Our target is a type IV pilin-like G/H family protein from Cyanophyceae, possibly a single domain of it. The site is a helical face rich in glutamates, flanked by loops and a strand bearing two tyrosines.

Here is the target sequence: MLKCGPVKQSAVEENIESINLAQEAHFSEKKSFANDFNKLGIRLQKQGDDYEYSTRATSSAAFSYGISQSKGLNSYVGAVFVVPATGVKSKAAATREMTTVTILCQANAPGAMKPVEPAYQNGEVACGSNTTEIYRYSP

We start from this 114-residue nanobody: QVQLVESGGGLVQAEGSLRLSCLVSGDISGVRAMGWYRQAPGKQREFVARIFGNGALQYADSVRGRFTISKDNSKKTLYLQMGSLQPEDTAVYYCRLLSRGDYWGQGTQVTVSS

A model of the two together, with the target as the first chain:
């Protein structure tokens, strides 16, 4: 389709984004998150990659990790949360709608320490301690 | 800024085929993912298919084997080839592009008659 421009995201960010988007799709279709990559149907780009990837799920969230295998590289954690749909417009539906919010967080310091997971608290999705938000979005 | 315009929808008989197009205009640098979603009347929008920045493809289970997502970089166009269409595929189909921003088209109606 479209060629990527001269600015390109790092491979680790692309891989975690792929996992997050696959979890978003899994929830849209199955109303649950997947606990392993086999159920997501994606392939990660791992050649030359100094990261180890994993995913885990709860009933209301999926978390995805890129753990640095190099002392000079920062680890990443992403999440997909189930949240109330923004802008419920009609009482006639009488149905509480849910959607997802996706966030990617980067550890502030390099190394292999597992980053603190993002949280959904008091109606807000946010990165955990000692991590910085790279981006967020929802379908 | 980016704009997306879907086309190719219409009325088709069951077991038929359609190809949807999504023309992308504007700043397309840094594309991370692009894909198709659909929304049937009275239902939430659901994922159909996508291409990731690294070239990986993903399909919803309900369309795997019947739909094919592809792109033409020279035409700045994303495609969804839909085969073996069934009435339950009836929906408005939306193109989505995730880059520095998150962009959606206005949708194109697909109606599959039995």
């Amino acid at each position: 389709m479209l060629k990527c421009g001269p600015v390109k995201q790092s491979a680790v960010e692309e891989n975690i984004e792929s996992i997050n988007l696959a979890q978003e799709a899994h929830f849209s279709e199955k109303k649950s998150f997947a606990n392993d990559f086999n159920k997501l149907g994606i392939r990660l780009q791992k050649q030359g990659d100094d990261y180890e990837y994993s995913t885990r799920a709860t009933s209301s969230a999926a978390f995805s990790y890129g753990i640095s295998q190099s002392k000079g590289l920062n680890s990443y954690v992403g999440a997909v949360f189930v949240v109330p749909a923004t802008g419920v417009k009609s009482k006639a539906a009488a149905t509480r709608e849910m959607t997802t919010v996706t966030i990617l967080c980067q550890a502030n310091a390099p190394g292999a320490m597992k980053p603190v997971e993002p949280a959904y608290q008091n109606g807000e999705v946010a990165c955990g301690s000692n991590t910085t938000e790279i981006y967020r979005y929802s379908p | 800024q980016v704009q997306l315009v879907e086309s190719g929808g219409g009325l088709v008989q069951a077991e038929g085929s359609l190809r949807l197009s999504c023309l992308v205009s504007g700043d397309i640098s840094g594309v991370r993912a692009m894909g198709w979603y659909r929304q049937a009347p009275g239902k939430q929008r659901e994922f159909v298919a996508r291409i990731f920045g690294n070239g990986a493809l993903q399909y919803a289970d309900s369309v795997r084997g019947r739909f094919t997502i592809s792109k033409d970089n020279s035409k700045k166009t994303l495609y969804l080839q839909m085969g073996s269409l069934q009435p339950e595929d009836t929906a408005v189909y939306y193109c989505r592009l995730l880059s520095r921003g998150d962009y959606w088209g206005q949708g194109t109606q697909v109606t599959v008659s039995s």

Numbering runs sequentially along each chain, with no antibody scheme. Every structure and outcome you will meet is a model's prediction, and none is a laboratory measurement.

At the outset, the nanobody's Tyr37, Arg50 and Arg96 converge on target Glu24, while its Phe52 and Leu98 lie against target Leu21. Each trial alters the best nanobody so far, which we call the parent sequence.

## Trial 1: Three CDR1 positions

In our computational screen, Ile28 to Gln, Gly30 to Asp and Val31 to Ile are together predicted to leave binding about unchanged. Ile28 rests against target Leu2, whereas all three new residues only graze the target's N-terminal end. That contact seems to matter little, and we keep the parent sequence.

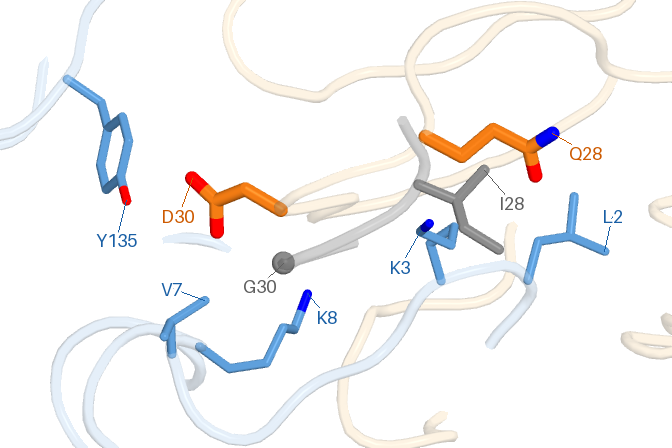
Gly30 to Asp and Ile28 to Gln, with old side chains in gray, new ones in orange, and target residues including Leu2, Lys3 and Val7 in blue. Here and below, any dashes link polar atoms that lie close in one sampled model; the text counts only contacts that most of the models share.

## Trial 2: Three arginines

The predicted binding call for Arg32 to Leu, Arg96 to Phe and Arg100 to Tyr is a loss. In the parent sequence, Arg32 hydrogen-bonds to target Gln9, Arg96 forms a salt bridge with target Glu24, and Arg100 skims target Val7. The variant cannot be placed reliably and is dropped. Removing three positive charges opposite an acidic face is a plausible cause.

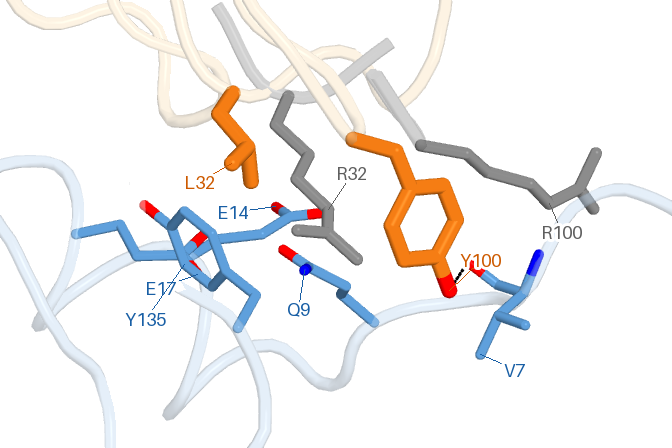
Arg32 to Leu and Arg100 to Tyr, with target Val7, Gln9, Glu17 and Tyr135.

## Trial 3: Position 97

Leu97 to Tyr has essentially no effect on predicted binding. Neither side chain at this CDR3 position makes a lasting contact with the target, so the added ring and hydroxyl apparently have nothing to engage. Leucine stays.

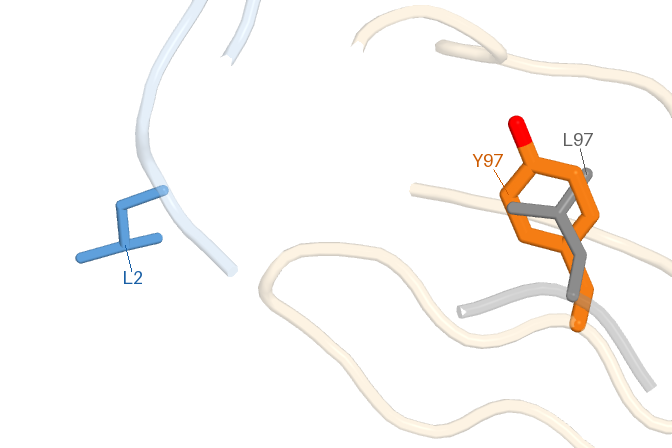
Leu97 to Tyr, with target Leu2.

## Trial 4: Position 100

Per the model, Arg100 to Leu probably leaves recognition of the target intact. The faint touch on target Val7 disappears, the nanobody shifts, and its Arg32 stops leaning on target Gln9. Arg100 seems to contribute little at this stage, but with no gain from leucine, it remains.

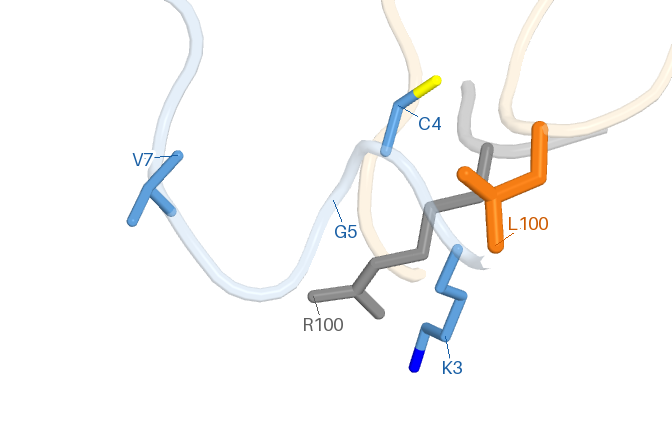
Arg100 to Leu, with target Lys3, Cys4, Gly5 and Val7.

## Trial 5: Position 34

By the model's reckoning, the Met34 to Phe variant binds about as well as the parent sequence. Methionine in CDR1 lies against target Leu2, while phenylalanine finds no consistent partner. Again the target's N-terminal end looks dispensable, and we keep Met34.

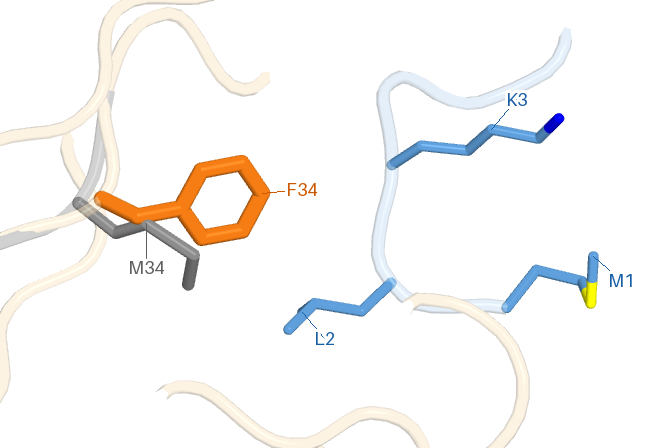
Met34 to Phe, with target Met1, Leu2 and Lys3.

## Trial 6: Lysine at 53

In our screen, Gly53 to Lys is predicted to leave binding much as it is. The CDR2 glycine hardly reaches target Glu14, while lysine lies alongside it and forms a salt bridge. Perhaps the cost of desolvating and ordering a flexible side chain cancels the attraction. Lysine is not adopted.

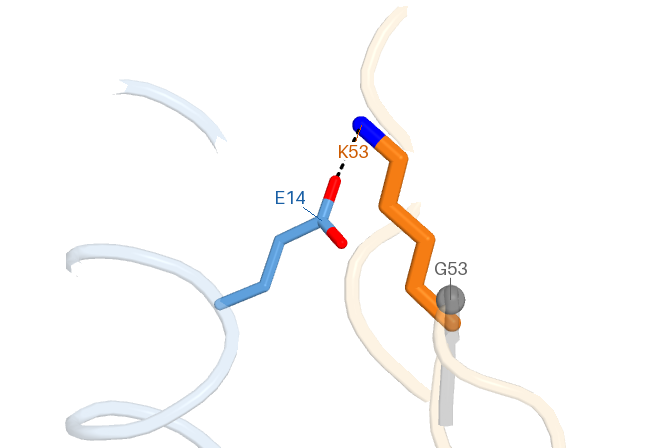
Gly53 to Lys, with target Glu14.

## Trial 7: Serine at 53

The computed binding call for Gly53 to Ser is a gain. Serine, like glycine, only brushes target Glu14, so the contacts do not explain it. A small side chain might steady the loop without lysine's costs. Ser53 enters the parent sequence.

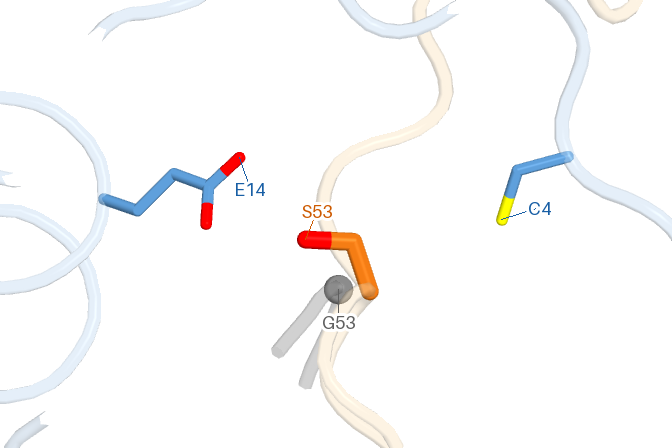
Gly53 to Ser, with target Cys4 and Glu14.

## Trial 8: Position 28

Ile28 to Thr weakens predicted binding. In the current parent sequence, Ile28 has no persistent target contact, and threonine makes none either. The interface offers no clear reason for the loss, and isoleucine stays.

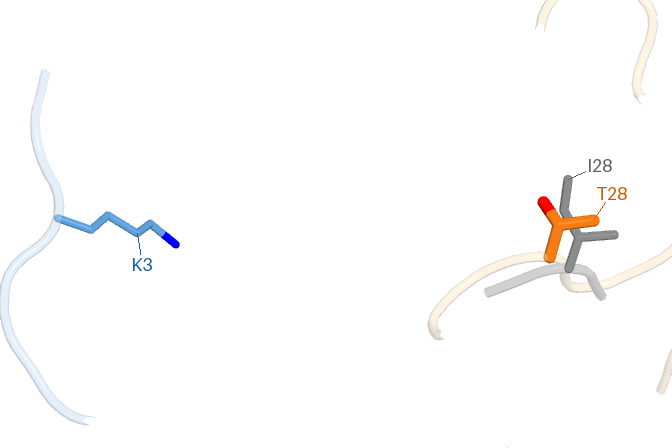
Ile28 to Thr, with target Lys3.

## Trial 9: All three loops

Per the model, combining Ile28 to Leu, Phe52 to Trp and Leu98 to Val probably impairs recognition severely. Ile28 has no regular partner, but Phe52 sits against target Ser18 and Leu21, and Leu98 against target Leu21 and Tyr137. No dependable pose emerges, and we discard the variant. Enlarging one side chain while shortening another may spoil the fit around target Leu21.

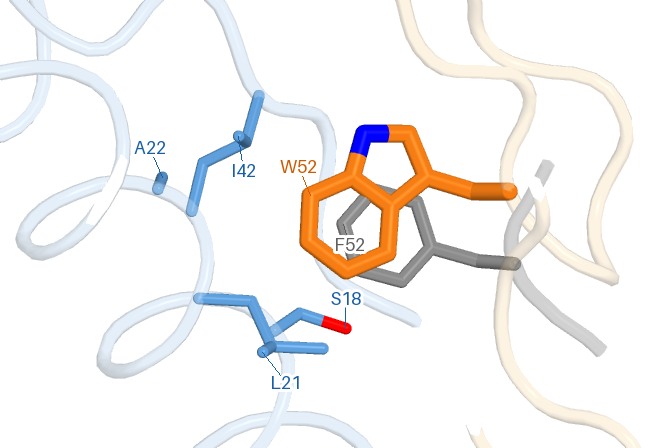
Phe52 to Trp, with target Ser18, Leu21, Ala22 and Ile42.

## Trial 10: Position 29

By the model's reckoning, the Ser29 to Thr variant is about as good a binder as the parent sequence. Neither residue holds onto the target. Nanobody Val24 and Ile28 regain contact with target Leu2, to no evident benefit, so Ser29 remains.

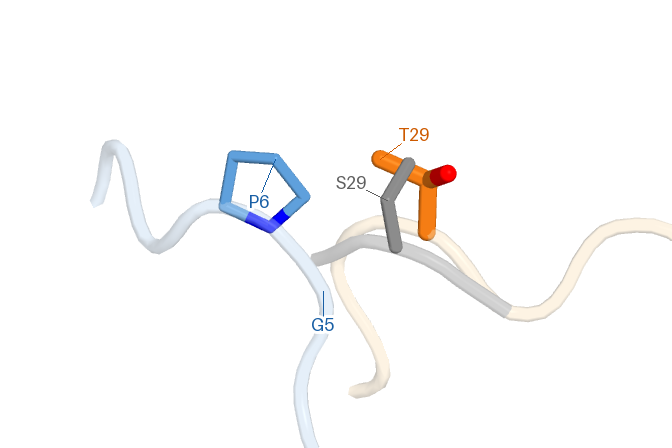
Ser29 to Thr, with target Gly5 and Pro6.

## Trial 11: Position 102

In our screen, Asp102 to Glu is predicted to weaken binding. Aspartate in CDR3 rests on target Tyr137, whereas glutamate only skims target Ser138 and Pro139. The charge is the same, so the extra methylene probably disturbs the fit against the ring. We keep aspartate.

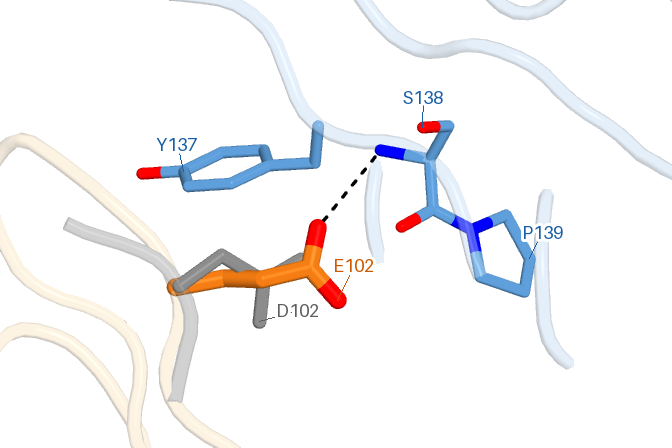
Asp102 to Glu, with target Tyr137, Ser138 and Pro139.

## Trial 12: Positions 31, 98 and 102

The predicted binding call for Val31 to Ile, Leu98 to Lys and Asp102 to Gln is a gain. Position 31 has no stable contact before or after. Lys98 preserves leucine's packing against target Leu21 and Tyr137 and adds a salt bridge to target Glu17: a hydrocarbon stem with a charged tip suits a greasy patch with an acidic rim.

Gln102 still meets target Tyr137 and adds a hydrogen bond to the backbone of target Ser138. Meanwhile, nanobody Arg32 and Arg100 both pair with target Glu13. We cannot apportion the credit, and all three substitutions go forward.

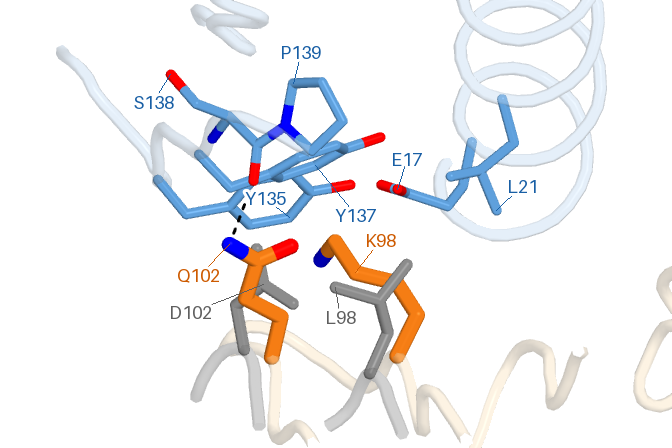
Leu98 to Lys and Asp102 to Gln, with target Glu17, Leu21, Tyr137 and Ser138.

## Trial 13: Positions 52, 57 and 100

Together, Phe52 to Ser, Leu57 to Tyr and Arg100 to Phe greatly weaken predicted binding. Serine gives up the ring's packing against target Ser18, Leu21 and Ile42, and Phe100 loses the salt bridge to target Glu13. Tyr57 gains a backbone hydrogen bond with target Arg43, but the nanobody shifts and its Tyr37 releases target Glu24. New contacts apparently cannot repay these losses, so the parent sequence stands.

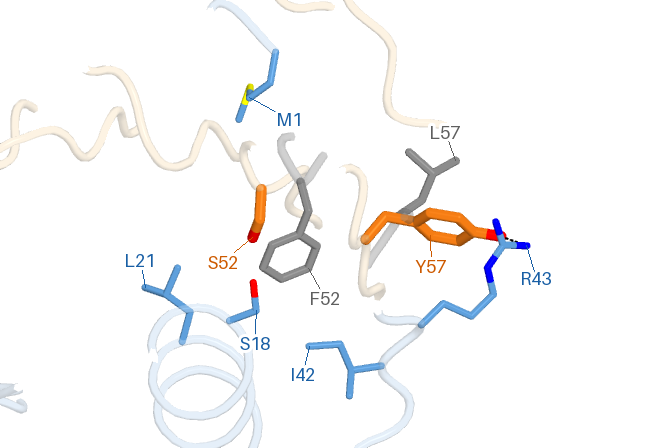
Phe52 to Ser and Leu57 to Tyr, with target Ser18, Leu21, Ile42 and Arg43.

## Trial 14: Positions 52 and 102

Per the model, Phe52 to Tyr with Gln102 to Asp probably enhances recognition. Tyrosine retains the ring's packing and adds a hydrogen bond to the backbone of target Ala22. Aspartate, back at 102, keeps target Tyr137 but forfeits the bond to target Ser138. The tyrosine is a tempting explanation, though it is never tested alone. Both substitutions are kept.

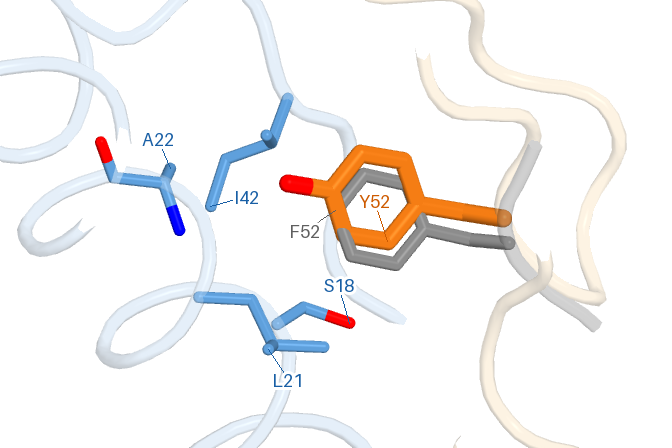
Phe52 to Tyr, with target Ser18, Leu21, Ala22 and Ile42.

## Trial 15: Positions 50, 58 and 98

By the model's reckoning, the variant with Arg50 to Thr, Gln58 to His and Lys98 to Ser is a far weaker binder than the parent sequence. Arg50 bridges to target Glu24, and both it and Lys98 cover target Leu21. Their replacements lose these contacts, presumably for lack of reach. His58 holds onto target Ala22 and bonds to the backbone of target Leu40, but the pose moves and nanobody Tyr37 loses its bond to target Glu24. We keep none of the three.

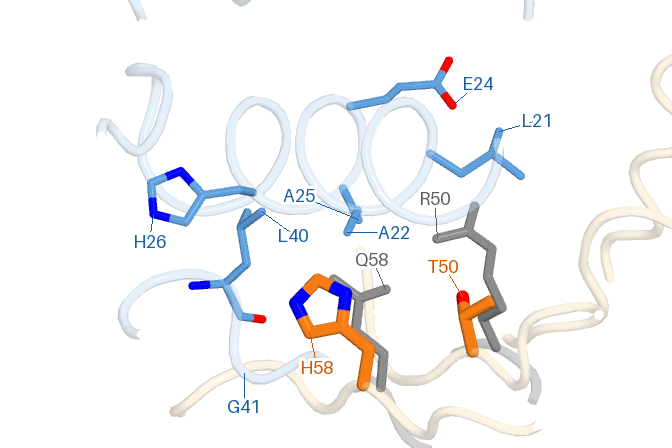
Gln58 to His and Arg50 to Thr, with target Leu21, Ala22, Glu24 and Leu40.

## Trial 16: Position 33

In our screen, Ala33 to Pro is predicted to strengthen binding. Alanine scarcely reaches target Leu21, while proline's ring settles against it and may also stiffen CDR1. Next door, nanobody Arg32 trades target Glu13 for Glu14 and bonds to target Gln9, and nanobody Tyr52 moves its packing from target Leu21 to Ala22. Proline joins the parent sequence.

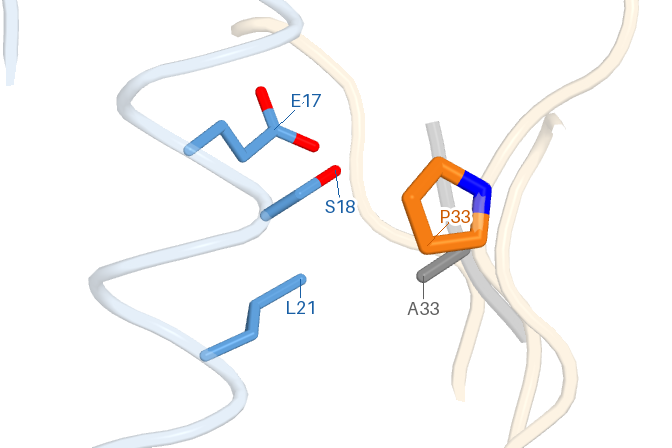
Ala33 to Pro, with target Glu17, Ser18 and Leu21.

## Trial 17: Positions 29, 56 and 98

The computed binding call for Ser29 to Met, Ala56 to Trp and Lys98 to Arg is a large loss. Methionine drops the bond that Ser29 now makes to the backbone of target Val7, while tryptophan spreads over target Gly41, Ile42 and Arg43. Arg98 leaves target Glu17 and pairs with target Glu24, which loses nanobody Tyr37 and Arg50 as the pose shifts. Arginine may compete for that glutamate, or tryptophan may tilt the nanobody. The parent sequence is retained.

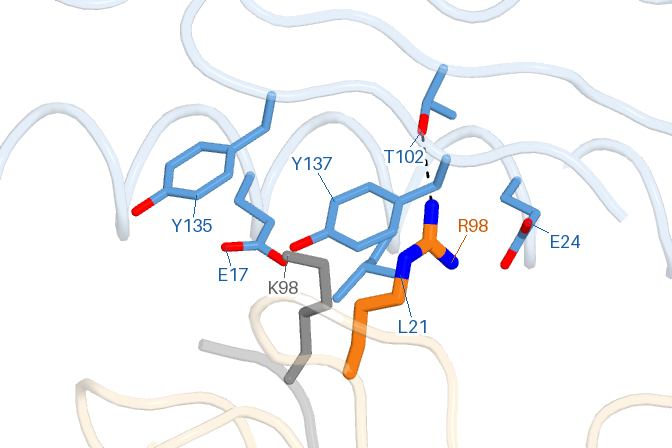
Lys98 to Arg, with target Glu17, Leu21, Glu24 and Tyr137.

## Trial 18: Position 52

Tyr52 to Ile sharply weakens predicted binding. Tyrosine lies across target Ser18, Ala22 and Ile42 and bonds to that alanine's backbone, whereas the isoleucine variant has no trustworthy pose. A shorter, branched side chain probably cannot span this surface, and it has no hydroxyl to offer. Tyrosine stays.

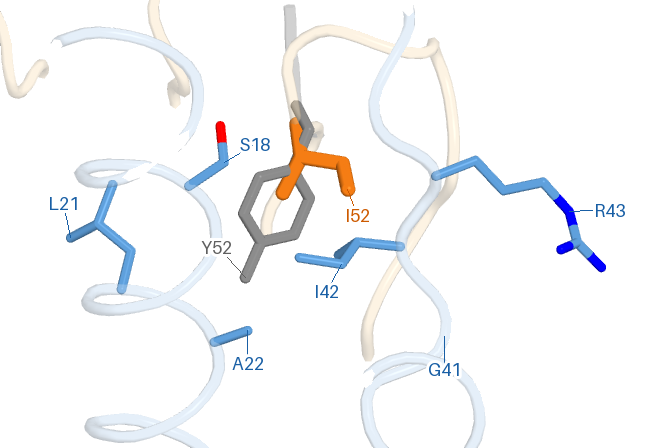
Tyr52 to Ile, laid onto the earlier design's pose, with target Ser18, Leu21, Ala22 and Ile42.

The best design overall comes from trial 16 and is predicted to bind far better than the start, with a confidently modelled interface. It carries Val31 to Ile, Ala33 to Pro, Phe52 to Tyr, Gly53 to Ser and Leu98 to Lys.

Here is its sequence: QVQLVESGGGLVQAEGSLRLSCLVSGDISGIRPMGWYRQAPGKQREFVARIYSNGALQYADSVRGRFTISKDNSKKTLYLQMGSLQPEDTAVYYCRLKSRGDYWGQGTQVTVSS

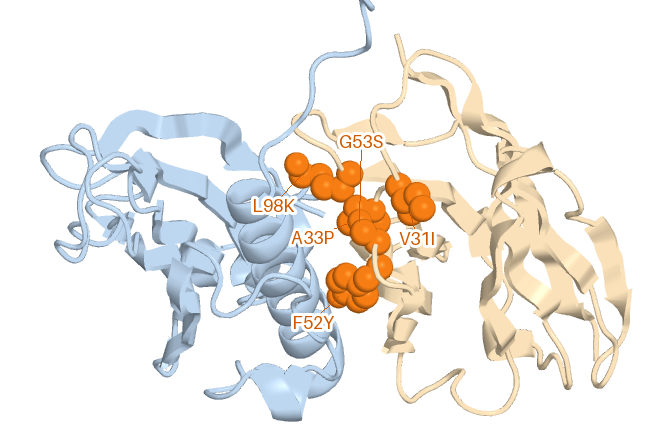
The whole final complex, with the target in pale blue, the nanobody in pale orange, and side chains that differ from the start as orange spheres.

So what does this target want? The predictions favor close packing around target Leu21, supplied by the nanobody's Pro33 and the long stems of its Arg50 and Lys98. Beside them, they favor a phenyl ring at nanobody position 52, with tyrosine in the best design, and a small serine at 53.

Around that center, they favor positive charges and hydrogen-bond donors. Nanobody Tyr37, Arg50 and Arg96 hold target Glu24, nanobody Arg32 pairs with target Glu14 and Glu17, and nanobody Arg100 with target Glu13. Against target Tyr137, aspartate and glutamine at nanobody position 102 both appear in improved designs.

The predictions disfavor isoleucine at nanobody position 52, glutamate at 102 and threonine at 28, each tested alone. They also disfavor combinations that strip out the arginines, put serine or tryptophan at 52, or shorten the side chains at 50 and 98. Contacts with the target's N-terminal end seem to earn little, and every variant that breaks the bond between nanobody Tyr37 and target Glu24 is predicted to bind far worse, whatever it gains elsewhere.